Swaps in an antibody Fv against a mechanosensitive ion channel protein

The target was a mechanosensitive ion channel protein from Ectobacillus, possibly a single domain of it: MRFATERDVDNLIAFLGQADIDGKSIREIYGQFMVVEDENGTITGTIGYEKAGNLGLLRSLVLKSGVDQAQLLYLMQSFFFYLEKQAVEKLYLVTDKKQSVPLFHAFGFEAVEKSDVPHAVNELQHFKRSIERPGSFILCGKTRL

The starting Fv, with VH and VL each numbered sequentially, was: VH: EVQLVESGGGLVQPGGSLRLSCAASGFTISRYNMSWVRQAPGKGLEWVSVITFMGSISYADSVKGRFTISRHNSKNTLYLQMNSLRAEDTAVYYCARGYEGVDVWGQGTTVTVSS VL: DIVMTQSPSFLSASVGDRVTITCRASQGDLYNSLAWYQQKPGKAPKLLIYAVSKLYSGVPSRFSGSGSGTEFTLTISSLQPEDFATYYCQQTDLAFVLTFGQGTKLEIK

Co-folded model of the target and the binder:
Amino acid sequence: MRFATERDVDNLIAFLGQADIDGKSIREIYGQFMVVEDENGTITGTIGYEKAGNLGLLRSLVLKSGVDQAQLLYLMQSFFFYLEKQAVEKLYLVTDKKQSVPLFHAFGFEAVEKSDVPHAVNELQHFKRSIERPGSFILCGKTRL
Amino acid sequence: EVQLVESGGGLVQPGGSLRLSCAASGFTISRYNMSWVRQAPGKGLEWVSVITFMGSISYADSVKGRFTISRHNSKNTLYLQMNSLRAEDTAVYYCARGYEGVDVWGQGTTVTVSS
Amino acid sequence: DIVMTQSPSFLSASVGDRVTITCRASQGDLYNSLAWYQQKPGKAPKLLIYAVSKLYSGVPSRFSGSGSGTEFTLTISSLQPEDFATYYCQQTDLAFVLTFGQGTKLEIK
Repeated sequence: MRFATERDVDNLIAFLGQADIDGKSIREIYGQFMVVEDENGTITGTIGYEKAGNLGLLRSLVLKSGVDQAQLLYLMQSFFFYLEKQAVEKLYLVTDKKQSVPLFHAFGFEAVEKSDVPHAVNELQHFKRSIERPGSFILCGKTRL
Repeated sequence: EVQLVESGGGLVQPGGSLRLSCAASGFTISRYNMSWVRQAPGKGLEWVSVITFMGSISYADSVKGRFTISRHNSKNTLYLQMNSLRAEDTAVYYCARGYEGVDVWGQGTTVTVSS
Repeated sequence: DIVMTQSPSFLSASVGDRVTITCRASQGDLYNSLAWYQQKPGKAPKLLIYAVSKLYSGVPSRFSGSGSGTEFTLTISSLQPEDFATYYCQQTDLAFVLTFGQGTKLEIK
């Protein structure tokens, strides 16, 4: 597992399995993404964030079916350790996928109301776009206890 | 040397309380998911509770409201506070580290709930 | 709630035999968490296989795991005297709740 480099940008965008909503967004923040690779160097998982001072907004936690739970645990531990080193104290995320809530709860995330979201996070374009989706909700977690 | 050592088991009457301790060495418990797993005499393994490395806690329905998992990070120790004990809580209690499956187990401590 | 059912519950076999134990889950294993443990009387369980098919360090290569979705298999290719034990499958959910099968007791003839 490693941080993405500039050479990974196109592969990272392709891996996320979505039309490039904003190629500039990923191209500007790829260094804030971690990737999981198989034996051939192919990306099989990713996690990233946008920084807003001592706060973060989770981006693009994606895992292929070949990633096991031990790899997921290692990815999340490494990511939270990195966020702590970057002085990120809280991480926010927005999701409309209720199936993922148990996983996020297991990593210490709890639901928060939109009115309780700090201004610095509210101003992030990814946050604004994400909360427009029907059925979306917001979770917040500390990066270290 | 990675090791888990449970203590605090014993004989207790129904309705009583007991606190189990699990001392860890060779690793930092706050970096792993830590569980209690029990085994009644002649029975299989039954998960009791987990505390994740981020501090999220879950309990088996059979113990919810009676048992409390906790950890003391500076002592590198996991705890299980057991209240309102019942005969069906009689078991060997294992401390377990979750990573690549449950890869580290203690030797267990025996809890017997009997009149 | 996930239910794990092992088959058979009891097995008697001879040294050198190929042994197969199956585990069926009421829900699919979304993140390939399925693990197998060996437990000898009076001892703590030991991890054999994790992530469905990955051999844990120090475990003899005669042990192997396979399967997907809701059905999984532990195989011992050539049974040894020290393999007398009870075997458990186990799945971990997204909240890291552990669910164990009821166990399979393997006796050596």

Every structure and binding effect described here was predicted by computation, not measured.

Design 1. VH Y99V + VL S33G was predicted to be severely damaging. In the starting design, VH Y99 in CDR-H3 lay against target L73, and VL S33 in CDR-L1 touched target Q69. Both swaps removed side-chain bulk, which may have loosened that packing. The variant could not be placed reliably on the target, and the effects of its swaps could not be separated. The starting design remained the incumbent.

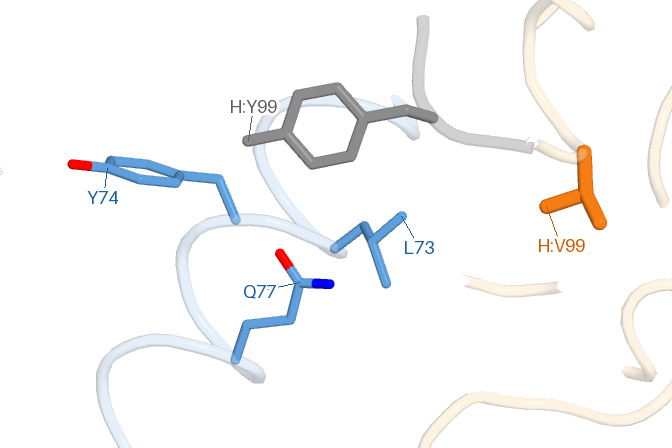
VH Y99V is overlaid on the earlier design's pose, with the old side chain gray, the new one orange, and target L73, Y74 and Q77 blue. Each close-up shows one of several predicted models, with close polar atoms joined by dashes; the text goes by what most predictions agree on, which may be fewer bonds.

Design 2. With VH F53N + VL L94I, predicted affinity fell. The ring of VH F53 in CDR-H2 had nestled among target L73, M76, Q77, F80 and F107, while VL L94 in CDR-L3 had met target P102 and L103. A small, polar asparagine seemed a poor match for the first, largely hydrophobic patch, but isoleucine's different branching could also have mattered. No dependable structure emerged, and neither swap was kept.

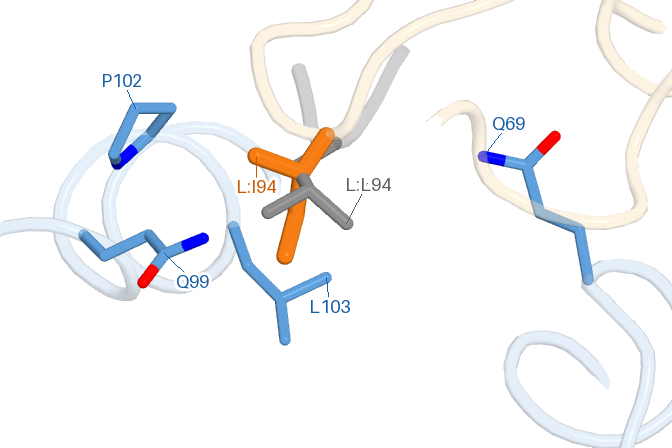
VL L94I is laid onto the earlier pose beside target Q69, Q99, P102 and L103.

Design 3. VH S58Y was predicted to be advantageous. The serine, in CDR-H2, had made no consistent contact, whereas the tyrosine rested against target A106. The longer aromatic side chain probably bridged a gap, adding surface at a residue already held by VH T52, VH S56 and VL F96. This design became the incumbent.

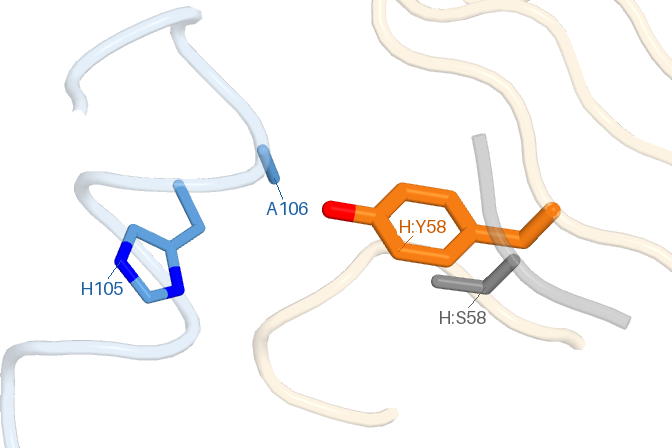
VH S58Y is shown with target H105 and A106.

Design 4. Predicted affinity rose with VL Y31L. The leucine in CDR-L1 preserved the backbone-to-backbone hydrogen bond with target Q69 but gave up the tyrosine's packing against target Q69 and L72. Nearby, the VH Y99 backbone and VL T92 gained hydrogen bonds to target Q69, and VH Y99 reached target A70. In exchange, VL S33 and the VL D93 backbone let go of target Q69, and VL L94 left target P102. The smaller side chain may have allowed the loops to settle more favorably around target Q69. The swap was carried forward alongside VH S58Y.

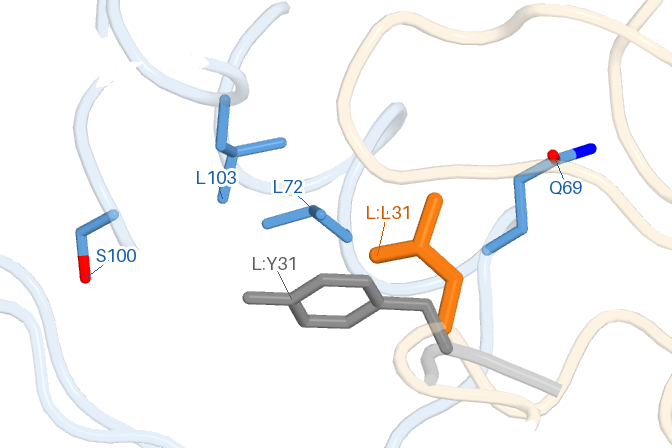
VL Y31L is shown with target Q69, L72, S100 and L103.

Design 5. VL L94K made predicted affinity fall steeply. The leucine had leaned on target L103, and the lysine variant yielded no trustworthy bound structure. A charged group is costly to strip of water, which plausibly made it a poor partner for this nonpolar spot. The incumbent stood.

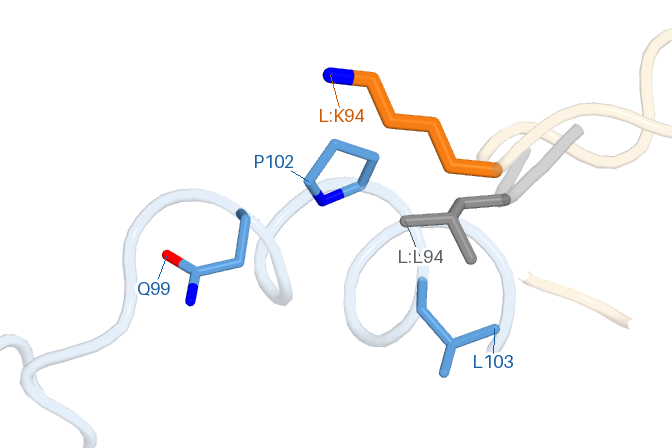
VL L94K is superimposed on the earlier pose near target Q99, P102 and L103.

Design 6. VH M54A was predicted to be tolerated, with little change either way. The methionine in CDR-H2 had touched target F80, F107 and L145, and alanine retained F107 and L145. VH F53 also lost touch with target M76, and VL F96 with target L73. These losses did not explain the level outcome, though it suggested that methionine's length was dispensable. With no gain, the swap was not adopted.

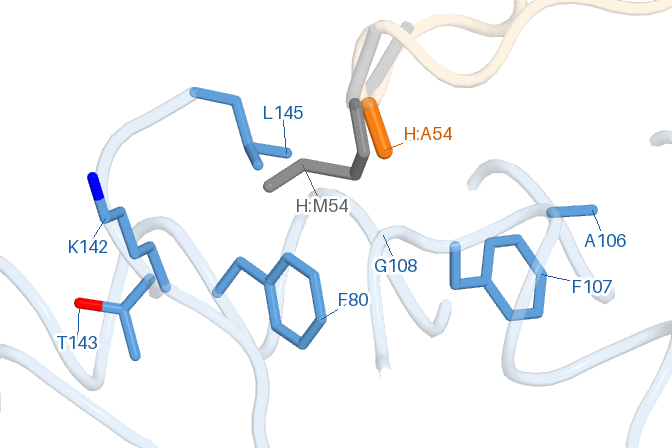
VH M54A is shown among target residues including F80, F107, T143 and L145.

Design 7. Predicted affinity held about steady with VH Y99L. The backbone hydrogen bond to target Q69 survived, while side-chain packing moved from target A70 and L73 to Y74. VH M54 picked up target T143, and VL S33 regained target Q69. An aromatic ring was apparently not essential at this CDR-H3 position, but the incumbent kept its tyrosine.

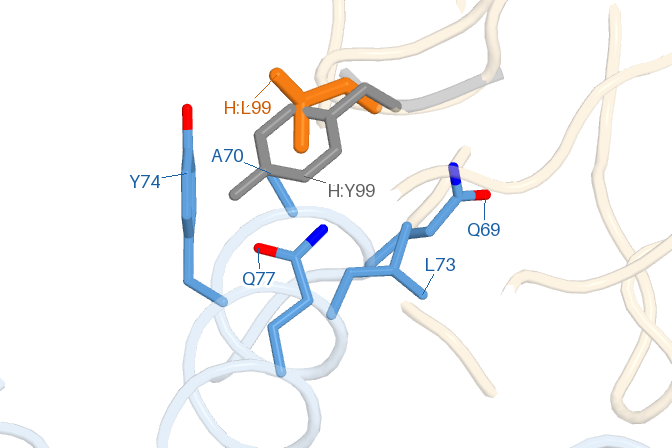
VH Y99L is shown with target Q69, A70, L73, Y74 and Q77.

Design 8. VH Y99V, now on its own, was predicted to be severely damaging. Valine kept the backbone hydrogen bond to target Q69 and the contact with L73, trading A70 for Y74. VL L31 gained packing against target Q69, and VL F96 lost target L73. Such modest shifts did not account for so large a fall. Because leucine had been tolerated, valine's shorter reach or its branching next to the backbone was a likelier cause than loss of the ring. This swap could also have contributed to the outcome of design 1. The incumbent was unchanged.

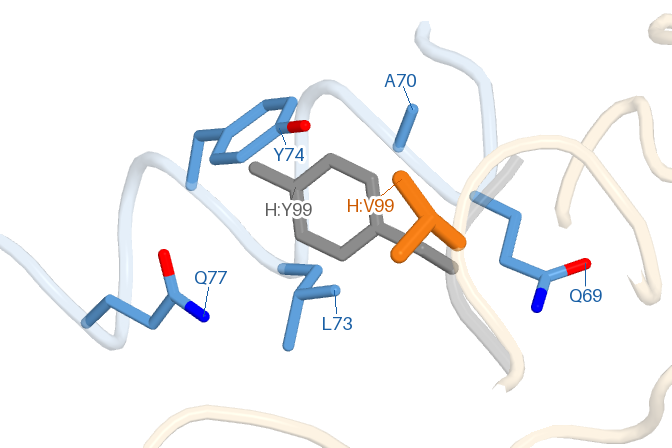
VH Y99V is shown with target Q69, A70, L73, Y74 and Q77.

Design 9. For VH G101L + VL T92Y, predicted affinity fell sharply. VH G101 in CDR-H3 had only grazed target Q69, while VL T92 in CDR-L3 had pressed against it and formed a hydrogen bond. Enlarging both residues may have crowded the glutamine, but the modelled complex was too uncertain to show this, and neither swap could be blamed alone. Both were dropped.

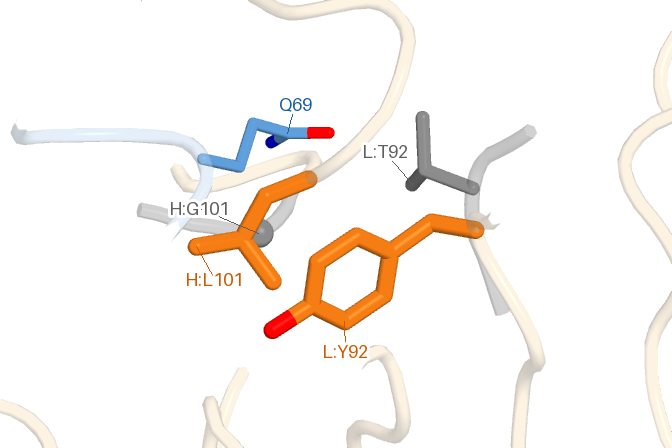
VH G101L + VL T92Y is laid onto the earlier pose around target Q69.

Design 10. VL L31F was predicted to be damaging. Phenylalanine reached target L72 and L103 but lost the backbone hydrogen bond with target Q69, and VL F96 slipped off target L73. The starting tyrosine had made that bond and still trailed leucine, so the bond alone could not explain the pattern. An aromatic ring here may have hindered the seating of the surrounding loops. Leucine stayed.

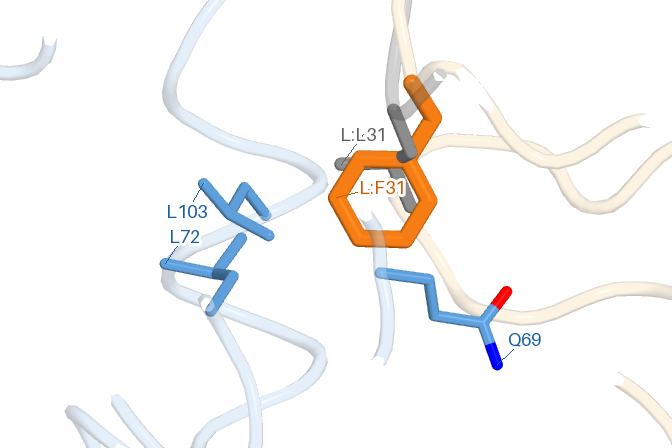
VL L31F is shown with target Q69, L72 and L103.

Design 11. A large fall in predicted affinity followed VL N32D. The CDR-L1 asparagine had hydrogen-bonded to the backbone of target G66 and lain against target D68. Aspartate stayed beside D68 but lost the bond, so the likely costs were a missing hydrogen-bond donor and repulsion between like charges. VH Y99 also lost its bond to target Q69 and its contact with A70. New contacts from VH R31, M54 and Y99 to target F81, T143 and Y74, respectively, evidently did not compensate. The incumbent was retained.

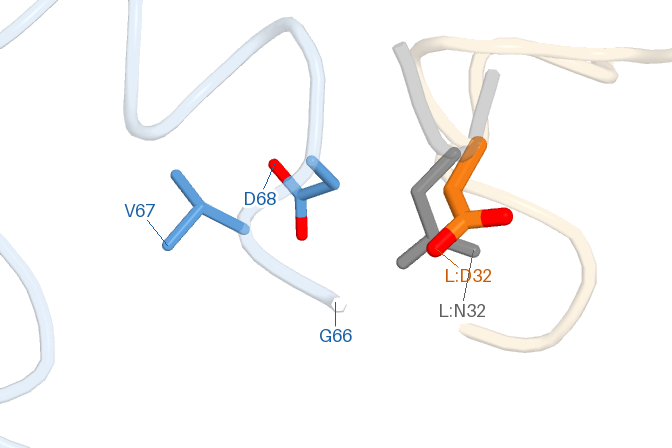
VL N32D is shown with target G66, V67 and D68.

Design 12. VH S56D was predicted to be highly damaging. The CDR-H2 serine had hydrogen-bonded to the backbone of target H105 and touched A106, near the end of a helix. Backbone carbonyls exposed at such an end suit a hydroxyl donor and would be expected to repel a carboxylate. That remained an inference, since the variant's placement was unreliable, and the swap was discarded.

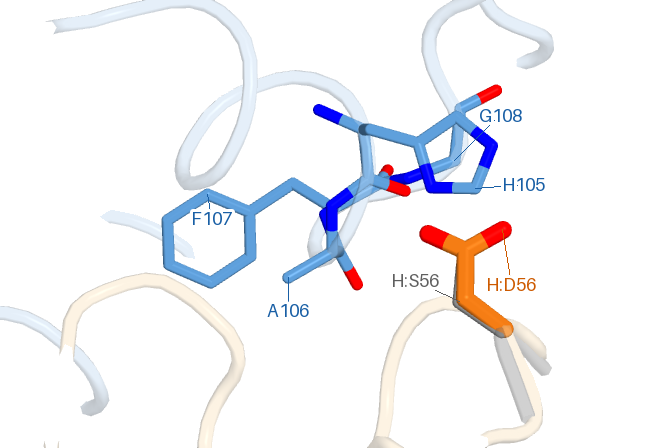
VH S56D is overlaid on the earlier pose beside target H105, A106, F107 and G108.

Design 13. With VH S30R + VH E100Y, predicted affinity rose. In CDR-H1, arginine lay against target L145, which serine had only brushed. In CDR-H3, tyrosine took over glutamate's contact with target A70. VL T92 lost its hydrogen bond to target Q69. The gain could have come from arginine's reach, from replacing a charge with a ring beside a nonpolar residue, or from both. The pair entered the incumbent together.

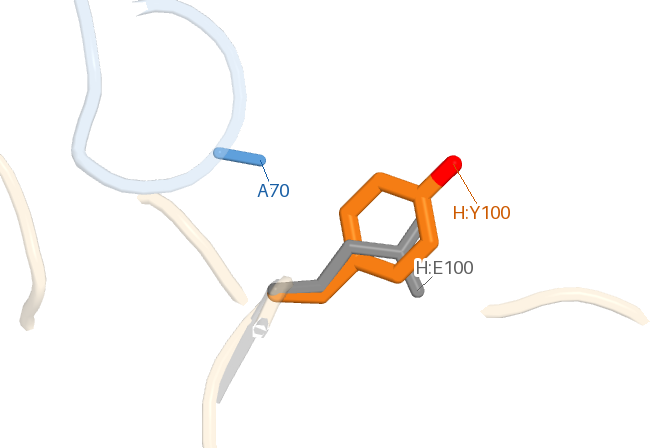
VH E100Y is shown with target A70.

Design 14. VH T52V left predicted affinity essentially unchanged. Valine, similar in shape to the CDR-H2 threonine but lacking its hydroxyl, still touched target A106 and lost the hydrogen bond to its backbone. VH R30 gained a salt bridge with target E84, and VL T92 recovered its bond to target Q69, while VH M54 left target L145 and VL F96 left target Q69. These changes may have cancelled out. The swap was not carried forward.

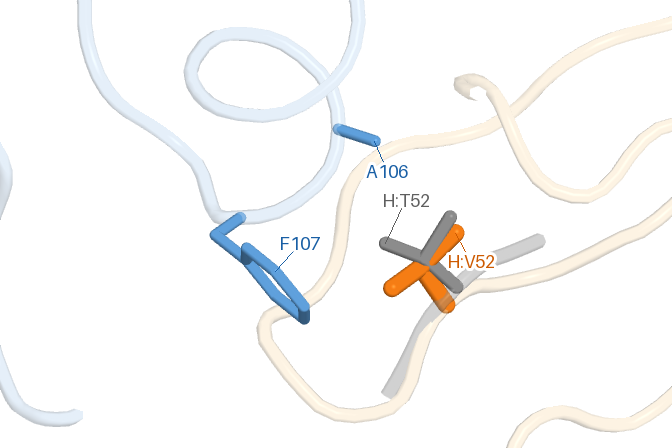
VH T52V is shown with target A106 and F107.

The best overall was design 13, which carried VH S30R + VH S58Y + VH E100Y + VL Y31L. Its interface was modelled with confidence, and its predicted affinity stood far above that of the start.

Its sequence was: VH: EVQLVESGGGLVQPGGSLRLSCAASGFTIRRYNMSWVRQAPGKGLEWVSVITFMGSIYYADSVKGRFTISRHNSKNTLYLQMNSLRAEDTAVYYCARGYYGVDVWGQGTTVTVSS VL: DIVMTQSPSFLSASVGDRVTITCRASQGDLLNSLAWYQQKPGKAPKLLIYAVSKLYSGVPSRFSGSGSGTEFTLTISSLQPEDFATYYCQQTDLAFVLTFGQGTKLEIK

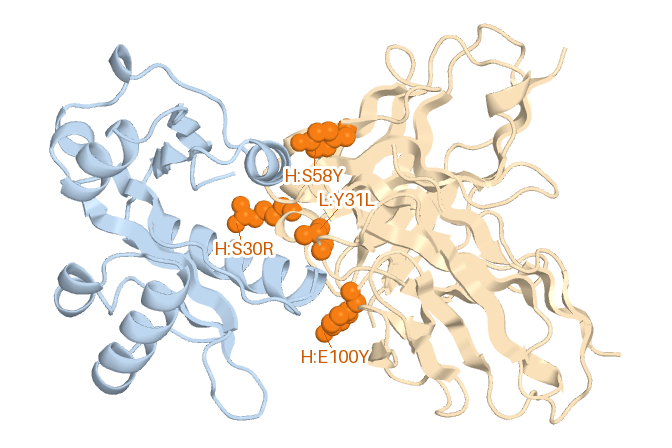
The whole final complex is shown with the target pale blue, the binder pale orange, and side chains that differ from the start as orange spheres.

The predictions favored hydrophobic cover for the target's helices. VH F53 occupied the patch around target M76, F80 and F107, VL F96 stretched from target Q69 and L73 to A106 and F107, and VL L94 met target L103. The two phenylalanines were implicated by their contacts, as neither was swapped alone. Around target A106, the predictions favored serine at VH 56 and tyrosine at VH 58, both of which hydrogen-bonded to the target backbone in the final model.

Around target D68 and Q69, the favored arrangement had backbone hydrogen bonds from leucine at VL 31 and from tyrosine or leucine at VH 99, a neutral amide at VL 32, and a salt bridge from VL K54, which was never varied. Arginine at VH 30 and tyrosine at VH 100 were favored as a pair, while VH 52 tolerated valine and VH 54 alanine.

The predictions argued against aspartate at VL 32 or VH 56, lysine at VL 94, valine at VH 99 and aromatic rings at VL 31. They also disfavored VH F53N + VL L94I, and bulky side chains introduced together at VH 101 and VL 92.